# Antibody variants against a gammaproteobacterial glutaredoxin

The target is a glutaredoxin, a small redox protein, from Gammaproteobacteria.

Target: MRYKKKKFLKNQAMNKFIIYSKNRCSYCVAAKSLLENKNIEFEEKMIDESPNDFNEMKEKAPNMRTLPVILDGDELIGGYHELINYLDE

Starting antibody Fv: VH: QVQLQESGPGLVKPSQTLSLTCSFSGFSLSKRFTEVGWIRQPSGKGLEWLAYIRWDDRKIYNPSLKSRLTISKDTSKNQVSLKITSVTAADTAVYFCARGNIIKTDYWGQGTLVTVSS VL: DIQMTQSTSSLSASVGDRVTITCRASQRINGFLAWYQQKPGKAVKLLIYYASRLQSGVPSRFSGSGSGTDYTLTISSLQQEDFATYFCQQDFYYTSTFGQGTKLEIK

Predicted starting complex, target first:
């Protein structure tokens, strides 16, 4: 009971989507709009405005070559299409 | 197999509270991104979304009806309930419950008719 | 609220026909458009979601297309069991809304 309850609370508190974006990115706008309209919390990190965010993205998703790069907590989802598939589970 | 079944009172008098229960099997509302909601259809008319409840206990209501609606769940019984207060003849409809995720609403119950009549 | 308009309320067709049903949103809905089939006395069935994804167990003669505000459901070769009412639904905005329906009748 306690382990399940603590894990549940931790997952809700820590399972926040992260979207790595840049300016002039239509799929980045689409991903943000989806999560906003579905009341799903996310943090946006602008890689063209922050070298630290760019380096963070490359560390967490070294094989991604397109934007957006989307994570669910520490889990790499991928881009916009992968987000749709992930939410369609 | 995913299954949902609605139950309700059949007949309700005006000004009373309409109570509906959705009993389901084949899935858990505790699974992340799972939603169960209510849709109604007045005779010869279109479908109207009413409310849904999410895996994380958030409740989403149709704004035009929000003051009269209450949705709740009982995860131990695999049930979702809807109450509609102060009913009128305009609330006469077939009421459906349905399961979905963030992207789709894929399984519906067969519906239950509720008539509001004096 | 986002209005969903199905401009044709009733459509007559024969078995074997190719049928197209249209739906227009009053605002862009980014492909969050679903199609449902309803028959008298039966549960509503999801056919298509996210504009073009076929729901599991739905025959491949059903397909969806469209973007922005204009969407279509196509039945490539109409079968006897396909005579029903078809509704579109947007599920992009907070309040989900449905079209008024298109009844597909035997000619």
């Amino acid at each position: 009971m306690r382990y399940k309850k603590k894990k549940f609370l931790k997952n809700q508190a820590m399972n926040k989507f992260i979207i790595y974006s840049k300016n002039r990115c239509s799929y980045c706008v689409a991903a943000k709009s989806l999560l906003e309209n579905k009341n799903i919390e996310f943090e946006e990190k602008m890689i063209d405005e922050s070298p630290n965010d760019f380096n963070e993205m490359k560390e967490k998703a070294p094989n991604m070559r397109t934007l957006p790069v989307i994570l669910d907590g520490d889990e790499l989802i991928g881009g916009y299409h992968e987000l749709i598939n992930y939410l369609d589970e | 197999q995913v299954q949902l079944q609605e139950s309700g009172p059949g007949l309700v008098k005006p000004s009373q509270t309409l109570s509906l229960t959705c009993s389901f099997s084949g899935f858990s509302l505790s699974k992340r991104f799972t939603e169960v909601g209510w849709i109604r259809q007045p005779s010869g008319k279109g479908l109207e979304w009413l409310a849904y409840i999410r895996w994380d206990d958030r409740k989403i209501y149709n704004p035009s009806l929000k003051s009269r609606l209450t949705i709740s769940k009982d995860t131990s019984k695999n049930q979702v309930s809807l109450k509609i207060t102060s009913v009128t003849a305009a609330d006469t409809a077939v009421y459906f419950c349905a399961r979905g995720n963030i992207i789709k609403t894929d399984y519906w119950g067969q519906g239950t008719l509720v008539t509001v009549s004096s | 609220d986002i209005q969903m308009t199905q401009s044709t309320s009733s459509l007559s067709a024969s078995v074997g026909d190719r049928v197209t049903i249209t739906c227009r949103a009053s605002q862009r809905i980014n492909g969050f458009l679903a199609w449902y089939q309803q028959k008298p006395g039966k549960a509503v069935k999801l056919l298509i979601y996210y504009a073009s994804r076929l729901q599991s167990g739905v025959p491949s003669r059903f397909s969806g297309s469209g973007s922005g505000t204009d969407y279509t459901l196509t039945i490539s070769s109409l079968q006897q069991e396909d005579f029903a009412t078809y509704f579109c639904q947007q599920d992009f905005y907070y309040t989900s809304t449905f079209g008024q329906g298109t009844k597909l009748e035997i000619k």

The site is largely helical, with hydrophobic Leu34, Ile40, Ile84 and Leu87 alongside charged Lys38 and Asp88. All structures and binding outcomes here are computed predictions, not laboratory measurements.

Binder residues carry VH or VL, and unmarked residues are the target's. Numbering is sequential along each chain. Each variant is made from and compared with the best design so far, called the reference.

## VH p.Ile103Asn + VL p.Tyr50Met

Q: VH Ile103 (CDR-H3) rests against Ile84, Leu87 and Asp88, while VL Tyr50 (CDR-L2) touches Ile84 and hydrogen-bonds to Tyr80. Do asparagine and methionine strengthen predicted binding?

A: No, predicted binding weakens greatly. No reliable binding arrangement emerges, perhaps because both changes disturb the cover over Ile84.

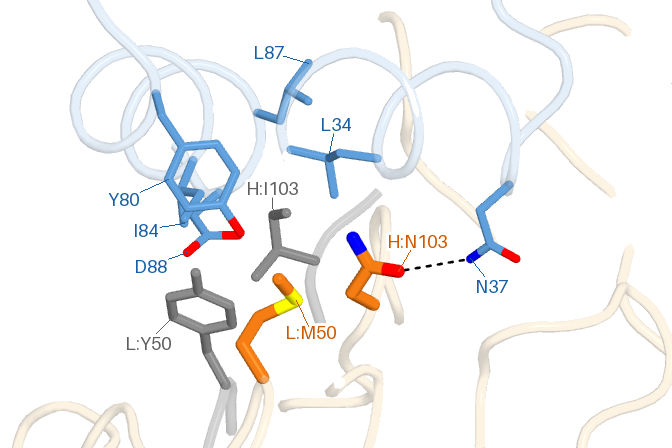
VH p.Ile103Asn + VL p.Tyr50Met near Tyr80, Ile84 and Leu87, with old side chains gray, new ones orange and target residues blue. Only one of the repeated predictions is pictured each time, with dashes for its possible hydrogen bonds; only those that persist from model to model count as bonds in the text.

## VH p.Asp56Thr + VH p.Ile103Val

Q: VH Asp56 (CDR-H2) has no lasting contact; VH Ile103 touches Ile84, Leu87 and Asp88. How should this variant rank?

A: Level with the reference in predicted binding, so it is not kept. Threonine stays uninvolved, and valine retains Leu87 and Asp88, suggesting that a smaller hydrophobic residue is tolerated.

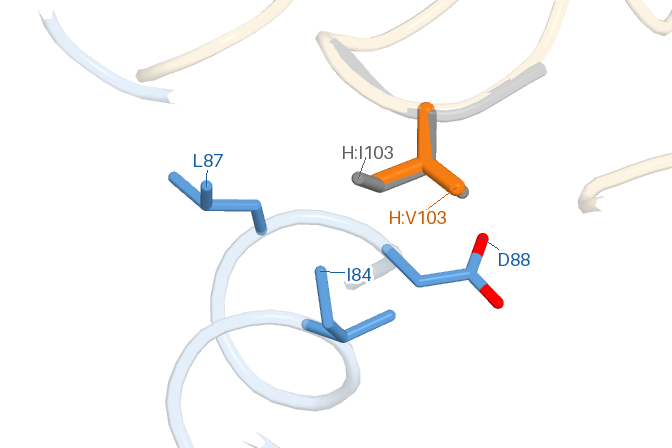
VH p.Ile103Val beside Ile84, Leu87 and Asp88.

## VH p.Asn101Lys + VH p.Ile102Asp

Q: In CDR-H3, VH Asn101 hydrogen-bonds to Asp88, and VH Ile102 lies against Lys38, Ile40 and Leu87. If built, would this charged variant beat the reference?

A: Probably not; it is predicted to fall far short. Its placement is uncertain, but burying aspartate among hydrophobic residues may be costly.

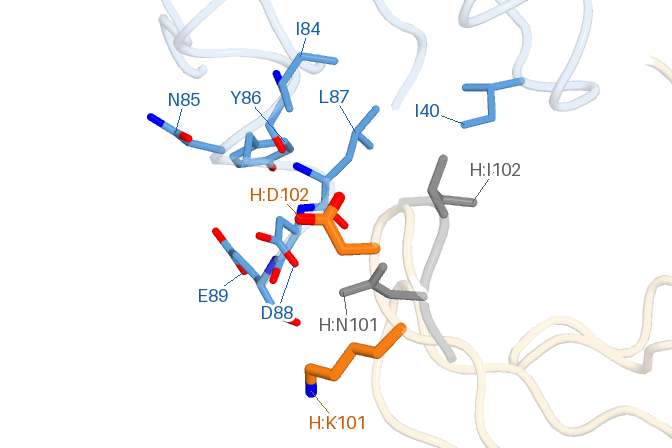
VH p.Asn101Lys + VH p.Ile102Asp, overlaid on the reference pose, near Ile40, Leu87 and Asp88.

## VL p.Phe32Leu + VL p.Phe92Trp

Q: VL Phe32 (CDR-L1) touches Leu34 and Ile84; VL Phe92 (CDR-L3) touches Ser33 and Asn37. What would you expect from leucine and tryptophan?

A: Expect stronger binding, probably; this becomes the reference. Leucine only grazes Ile84, while tryptophan covers Ala30, Ser33 and Leu34. VL Tyr50 gains a hydrogen bond to His81, so the pair may seat VL better.

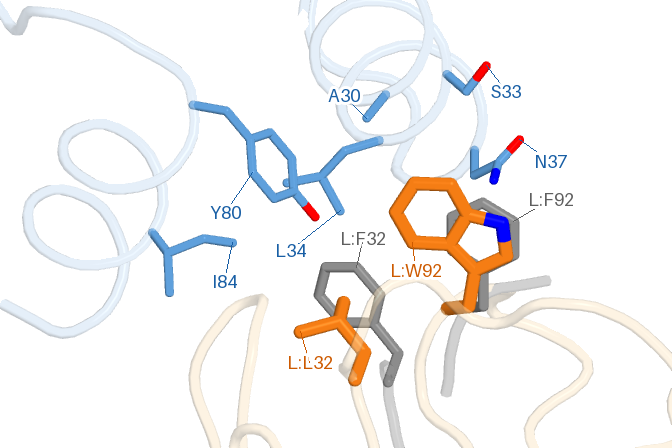
VL p.Phe32Leu + VL p.Phe92Trp near Ala30, Ser33, Leu34 and Ile84.

## VH p.Ile103His + VL p.Arg53Asn + VL p.Trp92His

Q: VH Ile103 covers Ile84 and Leu87, VL Arg53 (CDR-L2) bonds to Asn85 and Asp88, and VL Trp92 covers Ala30, Ser33 and Leu34. Is predicted binding up, down or flat?

A: Sharply down. The pose shifts, VL Asn53 disengages and VL His92 touches only Asn37. VH His103 hydrogen-bonds to Asp88 and the Ile84 backbone, apparently too little to repay lost packing and arginine's salt bridge.

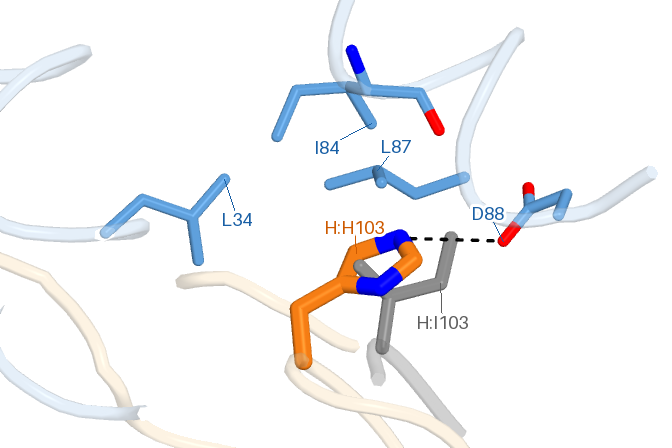
VH p.Ile103His beside Ile84, Leu87 and Asp88.

## VH p.Arg54His + VH p.Ile102Leu + VH p.Ile103Phe

Q: VH Arg54 (CDR-H2) hydrogen-bonds to the Lys38 and Asn39 backbone, and both isoleucines touch Leu87. Do these changes improve binding?

A: No, modelled binding is much weaker. Leucine keeps Lys38 and Leu87 and phenylalanine adds Leu34, but histidine loses contact, probably lacking arginine's reach.

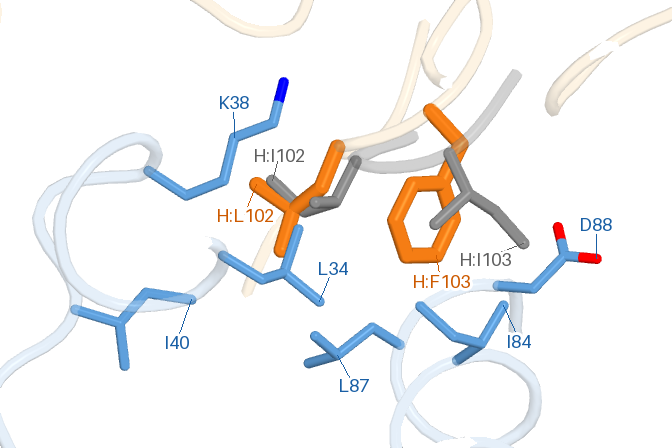
VH p.Ile102Leu + VH p.Ile103Phe near Leu34, Lys38 and Leu87.

## VH p.Arg58Lys + VH p.Ile102Leu + VL p.Trp92Leu

Q: VH Arg58 (CDR-H2) meets Asn39; VH Ile102 meets Lys38, Ile40 and Leu87; VL Trp92 covers Ala30, Ser33 and Leu34. Where should this variant rank?

A: Above the reference in predicted binding, and it takes over. Lysine skims Asn39, VH Leu102 keeps its packing and adds a backbone hydrogen bond to Lys38, and VL Leu92 rests on Leu34. VL Asn30 now reaches Ala30, perhaps using room that tryptophan vacates.

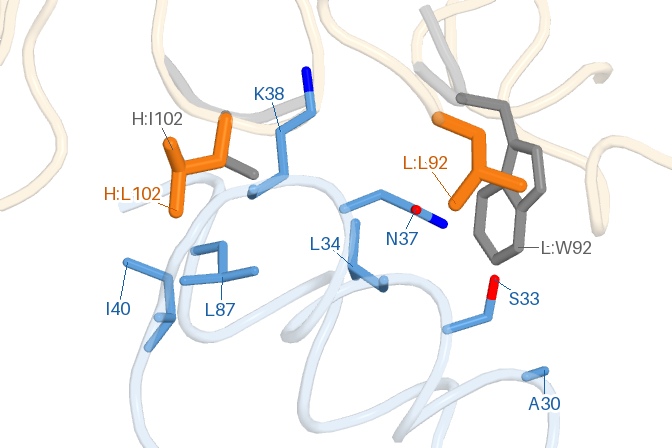
VH p.Ile102Leu + VL p.Trp92Leu near Ala30, Leu34, Lys38 and Ile40.

## VH p.Lys58Arg + VH p.Leu102Ile + VL p.Tyr93Ser

Q: VH Lys58 skims Asn39, VH Leu102 touches Lys38, Ile40 and Leu87, and VL Tyr93 (CDR-L3) touches Asn37. Would two reversions and a serine beat the reference?

A: Most likely, yes; predicted binding improves, and this becomes the reference. Arginine rests on Asn39, isoleucine keeps Lys38 and Ile40, and serine keeps Asn37. VL Asn30 gains Tyr80, hinting that a slimmer CDR-L3 helps VL settle.

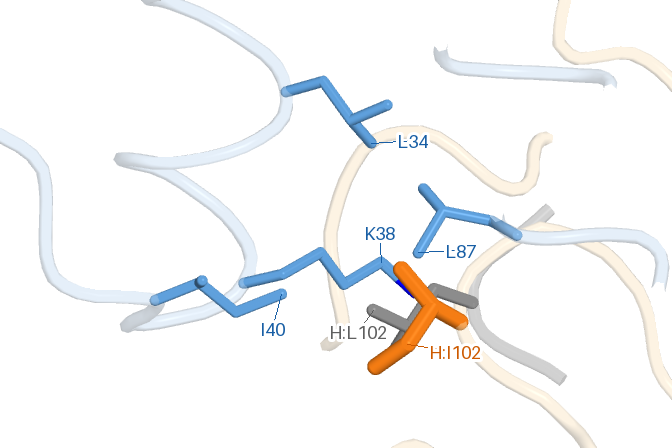
VH p.Leu102Ile beside Lys38, Ile40 and Leu87.

## VL p.Leu92Phe + VL p.Ser93Tyr + VL p.Ser96Leu

Q: In CDR-L3, VL Leu92 touches Leu34, VL Ser93 touches Asn37, and VL Ser96 has no regular partner. What would you expect from enlarging all three?

A: Expect much weaker binding. Phenylalanine meets Ser33 and Leu34, tyrosine keeps Asn37, and leucine brushes Lys38. These contacts do not explain the drop.

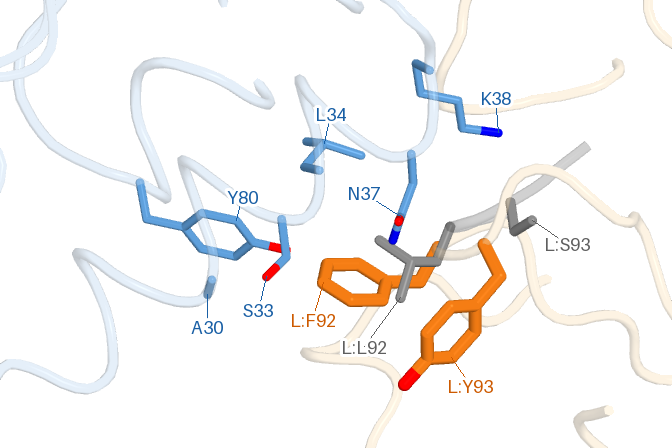
VL p.Leu92Phe + VL p.Ser93Tyr near Ser33, Leu34 and Asn37.

## VL p.Leu33Val + VL p.Leu92Phe + VL p.Ser93Tyr

Q: VL Leu33 (CDR-L1) makes no lasting contact, while VL Leu92 and VL Ser93 touch Leu34 and Asn37, respectively. Up, down or flat?

A: Far down, by prediction. Valine stays uninvolved, phenylalanine meets Ser33 and Leu34, and tyrosine grazes Asn37. VL Asn30 and VL Leu32 lose packing, so the rings may displace CDR-L1.

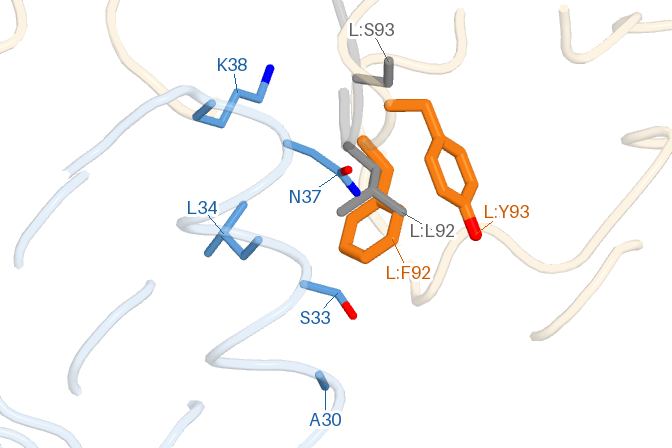
VL p.Leu92Phe + VL p.Ser93Tyr near Ala30, Leu34 and Asn37.

## VH p.Arg32Lys + VL p.Leu32Phe + VL p.Leu92Phe

Q: VH Arg32 (CDR-H1) forms a salt bridge with Asp72 and hydrogen-bonds to the Asn15 backbone; both leucines touch Leu34. Does this variant bind more strongly?

A: No, computed binding weakens greatly. Lysine keeps only Asp72, VL Phe32 adds Ile84, and VL Phe92 merely brushes Ser33 and Asn37. Either chain could be responsible.

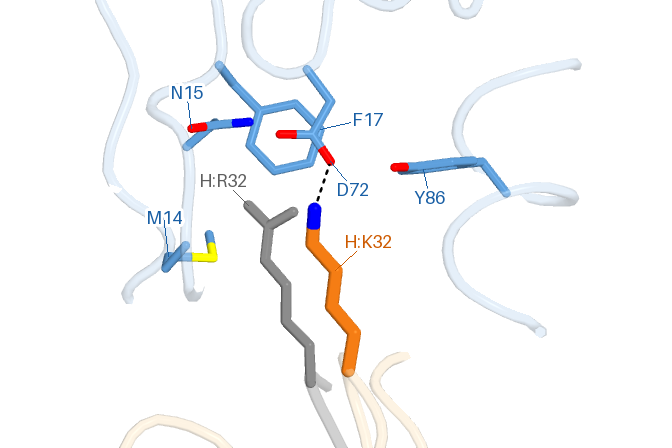
VH p.Arg32Lys beside Asn15 and Asp72.

## VL p.Leu32Phe + VL p.Leu92Phe + VL p.Ser96Leu

Q: VL Leu32 and VL Leu92 share Leu34, while VL Ser96 is unengaged. How should this variant rank?

A: Far below the reference in predicted binding. VL Phe32 touches Leu34 and Ile84, VL Phe92 makes only a backbone hydrogen bond to Asn37, and VL Leu96 stays unengaged. VH Ile103 loses Ile84, possibly through crowding.

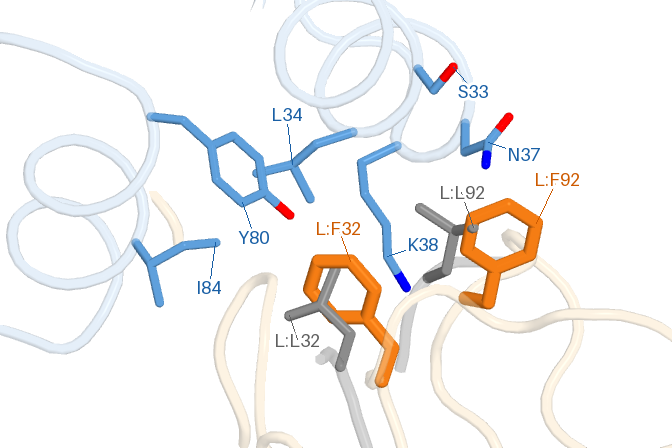
VL p.Leu32Phe + VL p.Leu92Phe near Leu34, Asn37 and Ile84.

## VH p.Ile102Leu + VL p.Leu32Met + VL p.Tyr50Trp

Q: VH Ile102 touches Lys38 and Ile40, VL Leu32 touches Leu34, and VL Tyr50 covers Tyr80 and Ile84 while bonding to His81. Would this variant beat the reference?

A: Probably not; it is predicted to fall short. Leucine adds Leu87, methionine only skims Leu34 and Lys38, and tryptophan gains Leu34 but loses His81. The missing tyrosine hydroxyl may matter, as may lost VL Asn30 contacts.

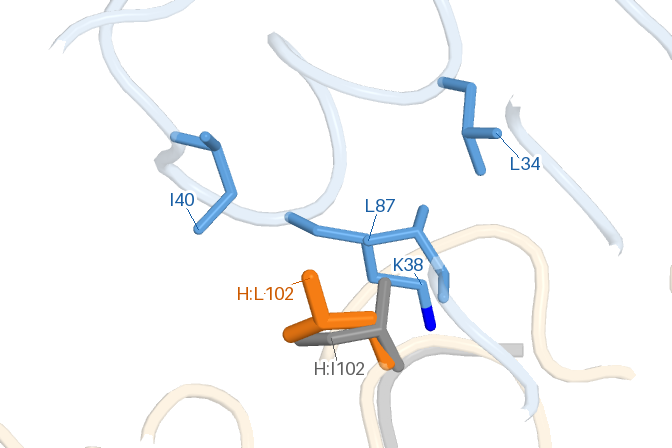
VH p.Ile102Leu beside Lys38, Ile40 and Leu87.

## VH p.Phe33Glu + VH p.Arg58Leu

Q: VH Phe33 (CDR-H1) nestles among Phe17, Ile40 and Leu87; VH Arg58 touches Asn39. What would you expect from glutamate and leucine?

A: Expect weaker binding, likely. Leucine keeps Asn39, while glutamate touches Met14 and Leu87 and pairs with Lys10. That salt bridge probably cannot replace the aromatic packing.

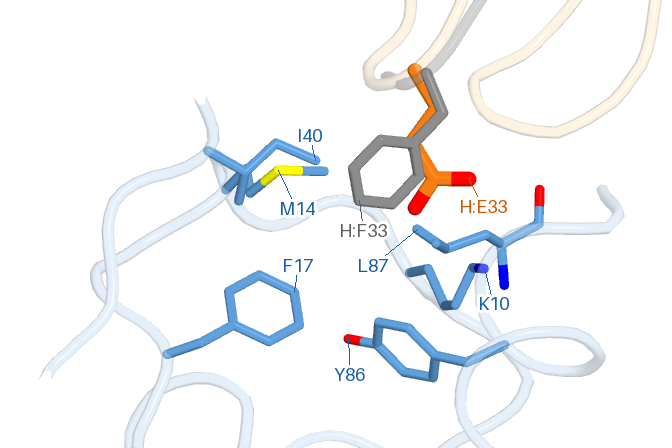
VH p.Phe33Glu near Lys10, Phe17, Ile40 and Leu87.

## VL p.Leu32Phe + VL p.Leu92Phe

Q: Both leucines rest on Leu34. With only these two changes, is predicted binding up, down or flat?

A: Steeply down, so this pair suffices for a large loss. VL Phe32 adds Ile84, and VL Phe92 trades Leu34 for a backbone bond to Asn37. VH Ile103 loses Ile84 and VL Asn30 loses Ala30, suggesting that the rings unsettle their neighbors.

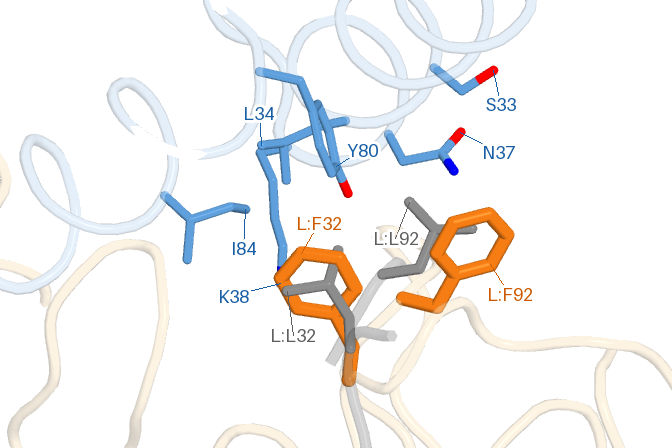
VL p.Leu32Phe + VL p.Leu92Phe beside Leu34, Asn37 and Ile84.

## VH p.Phe33Val + VH p.Arg54Thr + VL p.Tyr94Gln

Q: VH Phe33 touches Phe17, Ile40 and Leu87, VH Arg54 bonds to the Lys38 and Asn39 backbone, and VL Tyr94 (CDR-L3) lies against Lys38. Do smaller residues strengthen binding?

A: No, predicted binding falls greatly. No dependable complex emerges, perhaps because the shorter side chains cannot reach those partners.

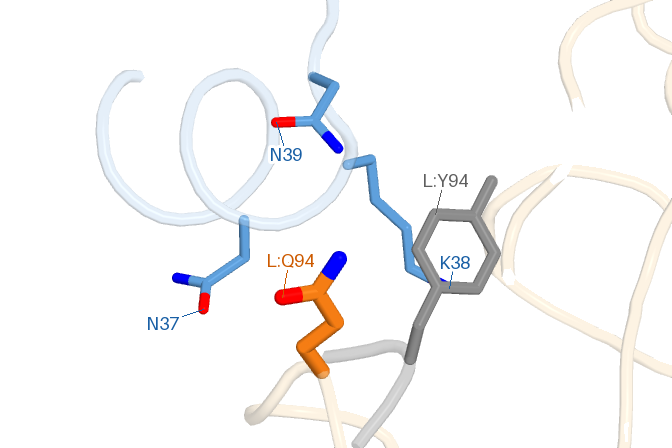
VL p.Tyr94Gln beside Asn37, Lys38 and Asn39.

## VH p.Phe33Tyr + VH p.Ile102Glu + VL p.Leu92Met

Q: VH Phe33 and VH Ile102 share Ile40, and VL Leu92 touches Leu34. Where should this variant rank?

A: Far below the reference in modelled binding. Its position is too uncertain to assign contacts. As with aspartate, an acid at VH 102 may suit the hydrophobic surroundings poorly, despite nearby Lys38.

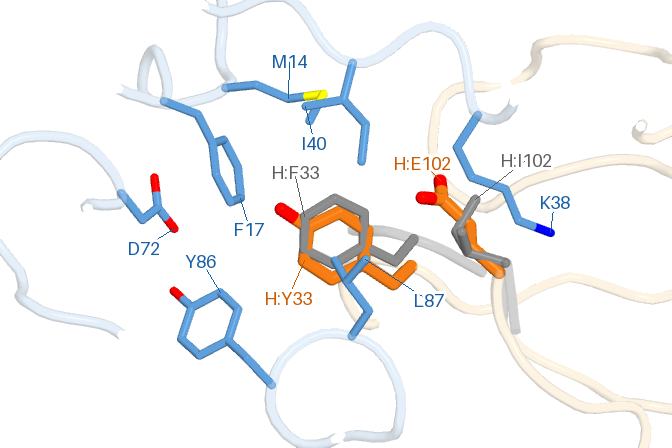
VH p.Phe33Tyr + VH p.Ile102Glu near Phe17, Lys38, Ile40 and Leu87.

## What the target asks of a binder

The best design is the reference established by VH p.Lys58Arg + VH p.Leu102Ile + VL p.Tyr93Ser. It differs from the start only by VL p.Phe32Leu + VL p.Phe92Leu + VL p.Tyr93Ser and is predicted to bind far better.

Final design: VH: QVQLQESGPGLVKPSQTLSLTCSFSGFSLSKRFTEVGWIRQPSGKGLEWLAYIRWDDRKIYNPSLKSRLTISKDTSKNQVSLKITSVTAADTAVYFCARGNIIKTDYWGQGTLVTVSS VL: DIQMTQSTSSLSASVGDRVTITCRASQRINGLLAWYQQKPGKAVKLLIYYASRLQSGVPSRFSGSGSGTDYTLTISSLQQEDFATYFCQQDLSYTSTFGQGTKLEIK

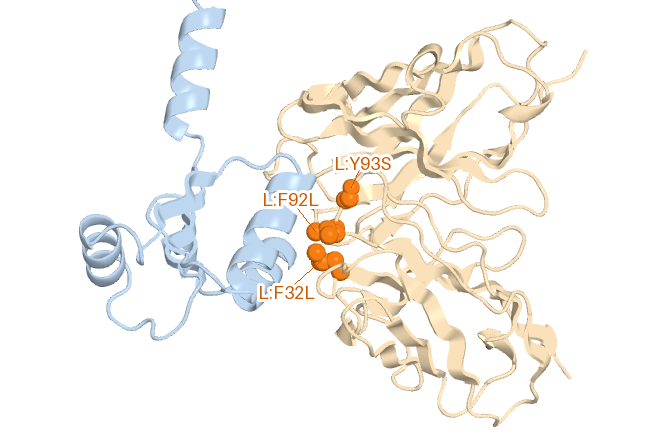
The final complex, with the target pale blue, the binder pale orange and side chains differing from the start as orange spheres.

Every variant combines changes, so single-position preferences are inferences. The predictions favor a hydrophobic center: phenylalanine at VH 33 against Phe17 and Leu87, isoleucine or leucine at VH 102 against Ile40, and isoleucine or perhaps valine at VH 103 against Leu87. Beside Leu34 and Asn37, they favor leucines at VL 32 and VL 92 and serine at VL 93.

Around that center, they favor keeping long-reaching polar partners: VH Arg32 for Asp72, VH Arg54 for the Lys38 and Asn39 backbone, VL Tyr50 for His81, and VL Arg53, alongside the unvaried VH Lys104, for Asp88.

They disfavor acids at VH 33 or VH 102, polar residues at VH 103, and phenylalanine at VL 92 combined with a ring at VL 32 or VL 93. On this surface, a larger side chain can gain a contact while its neighbors lose theirs.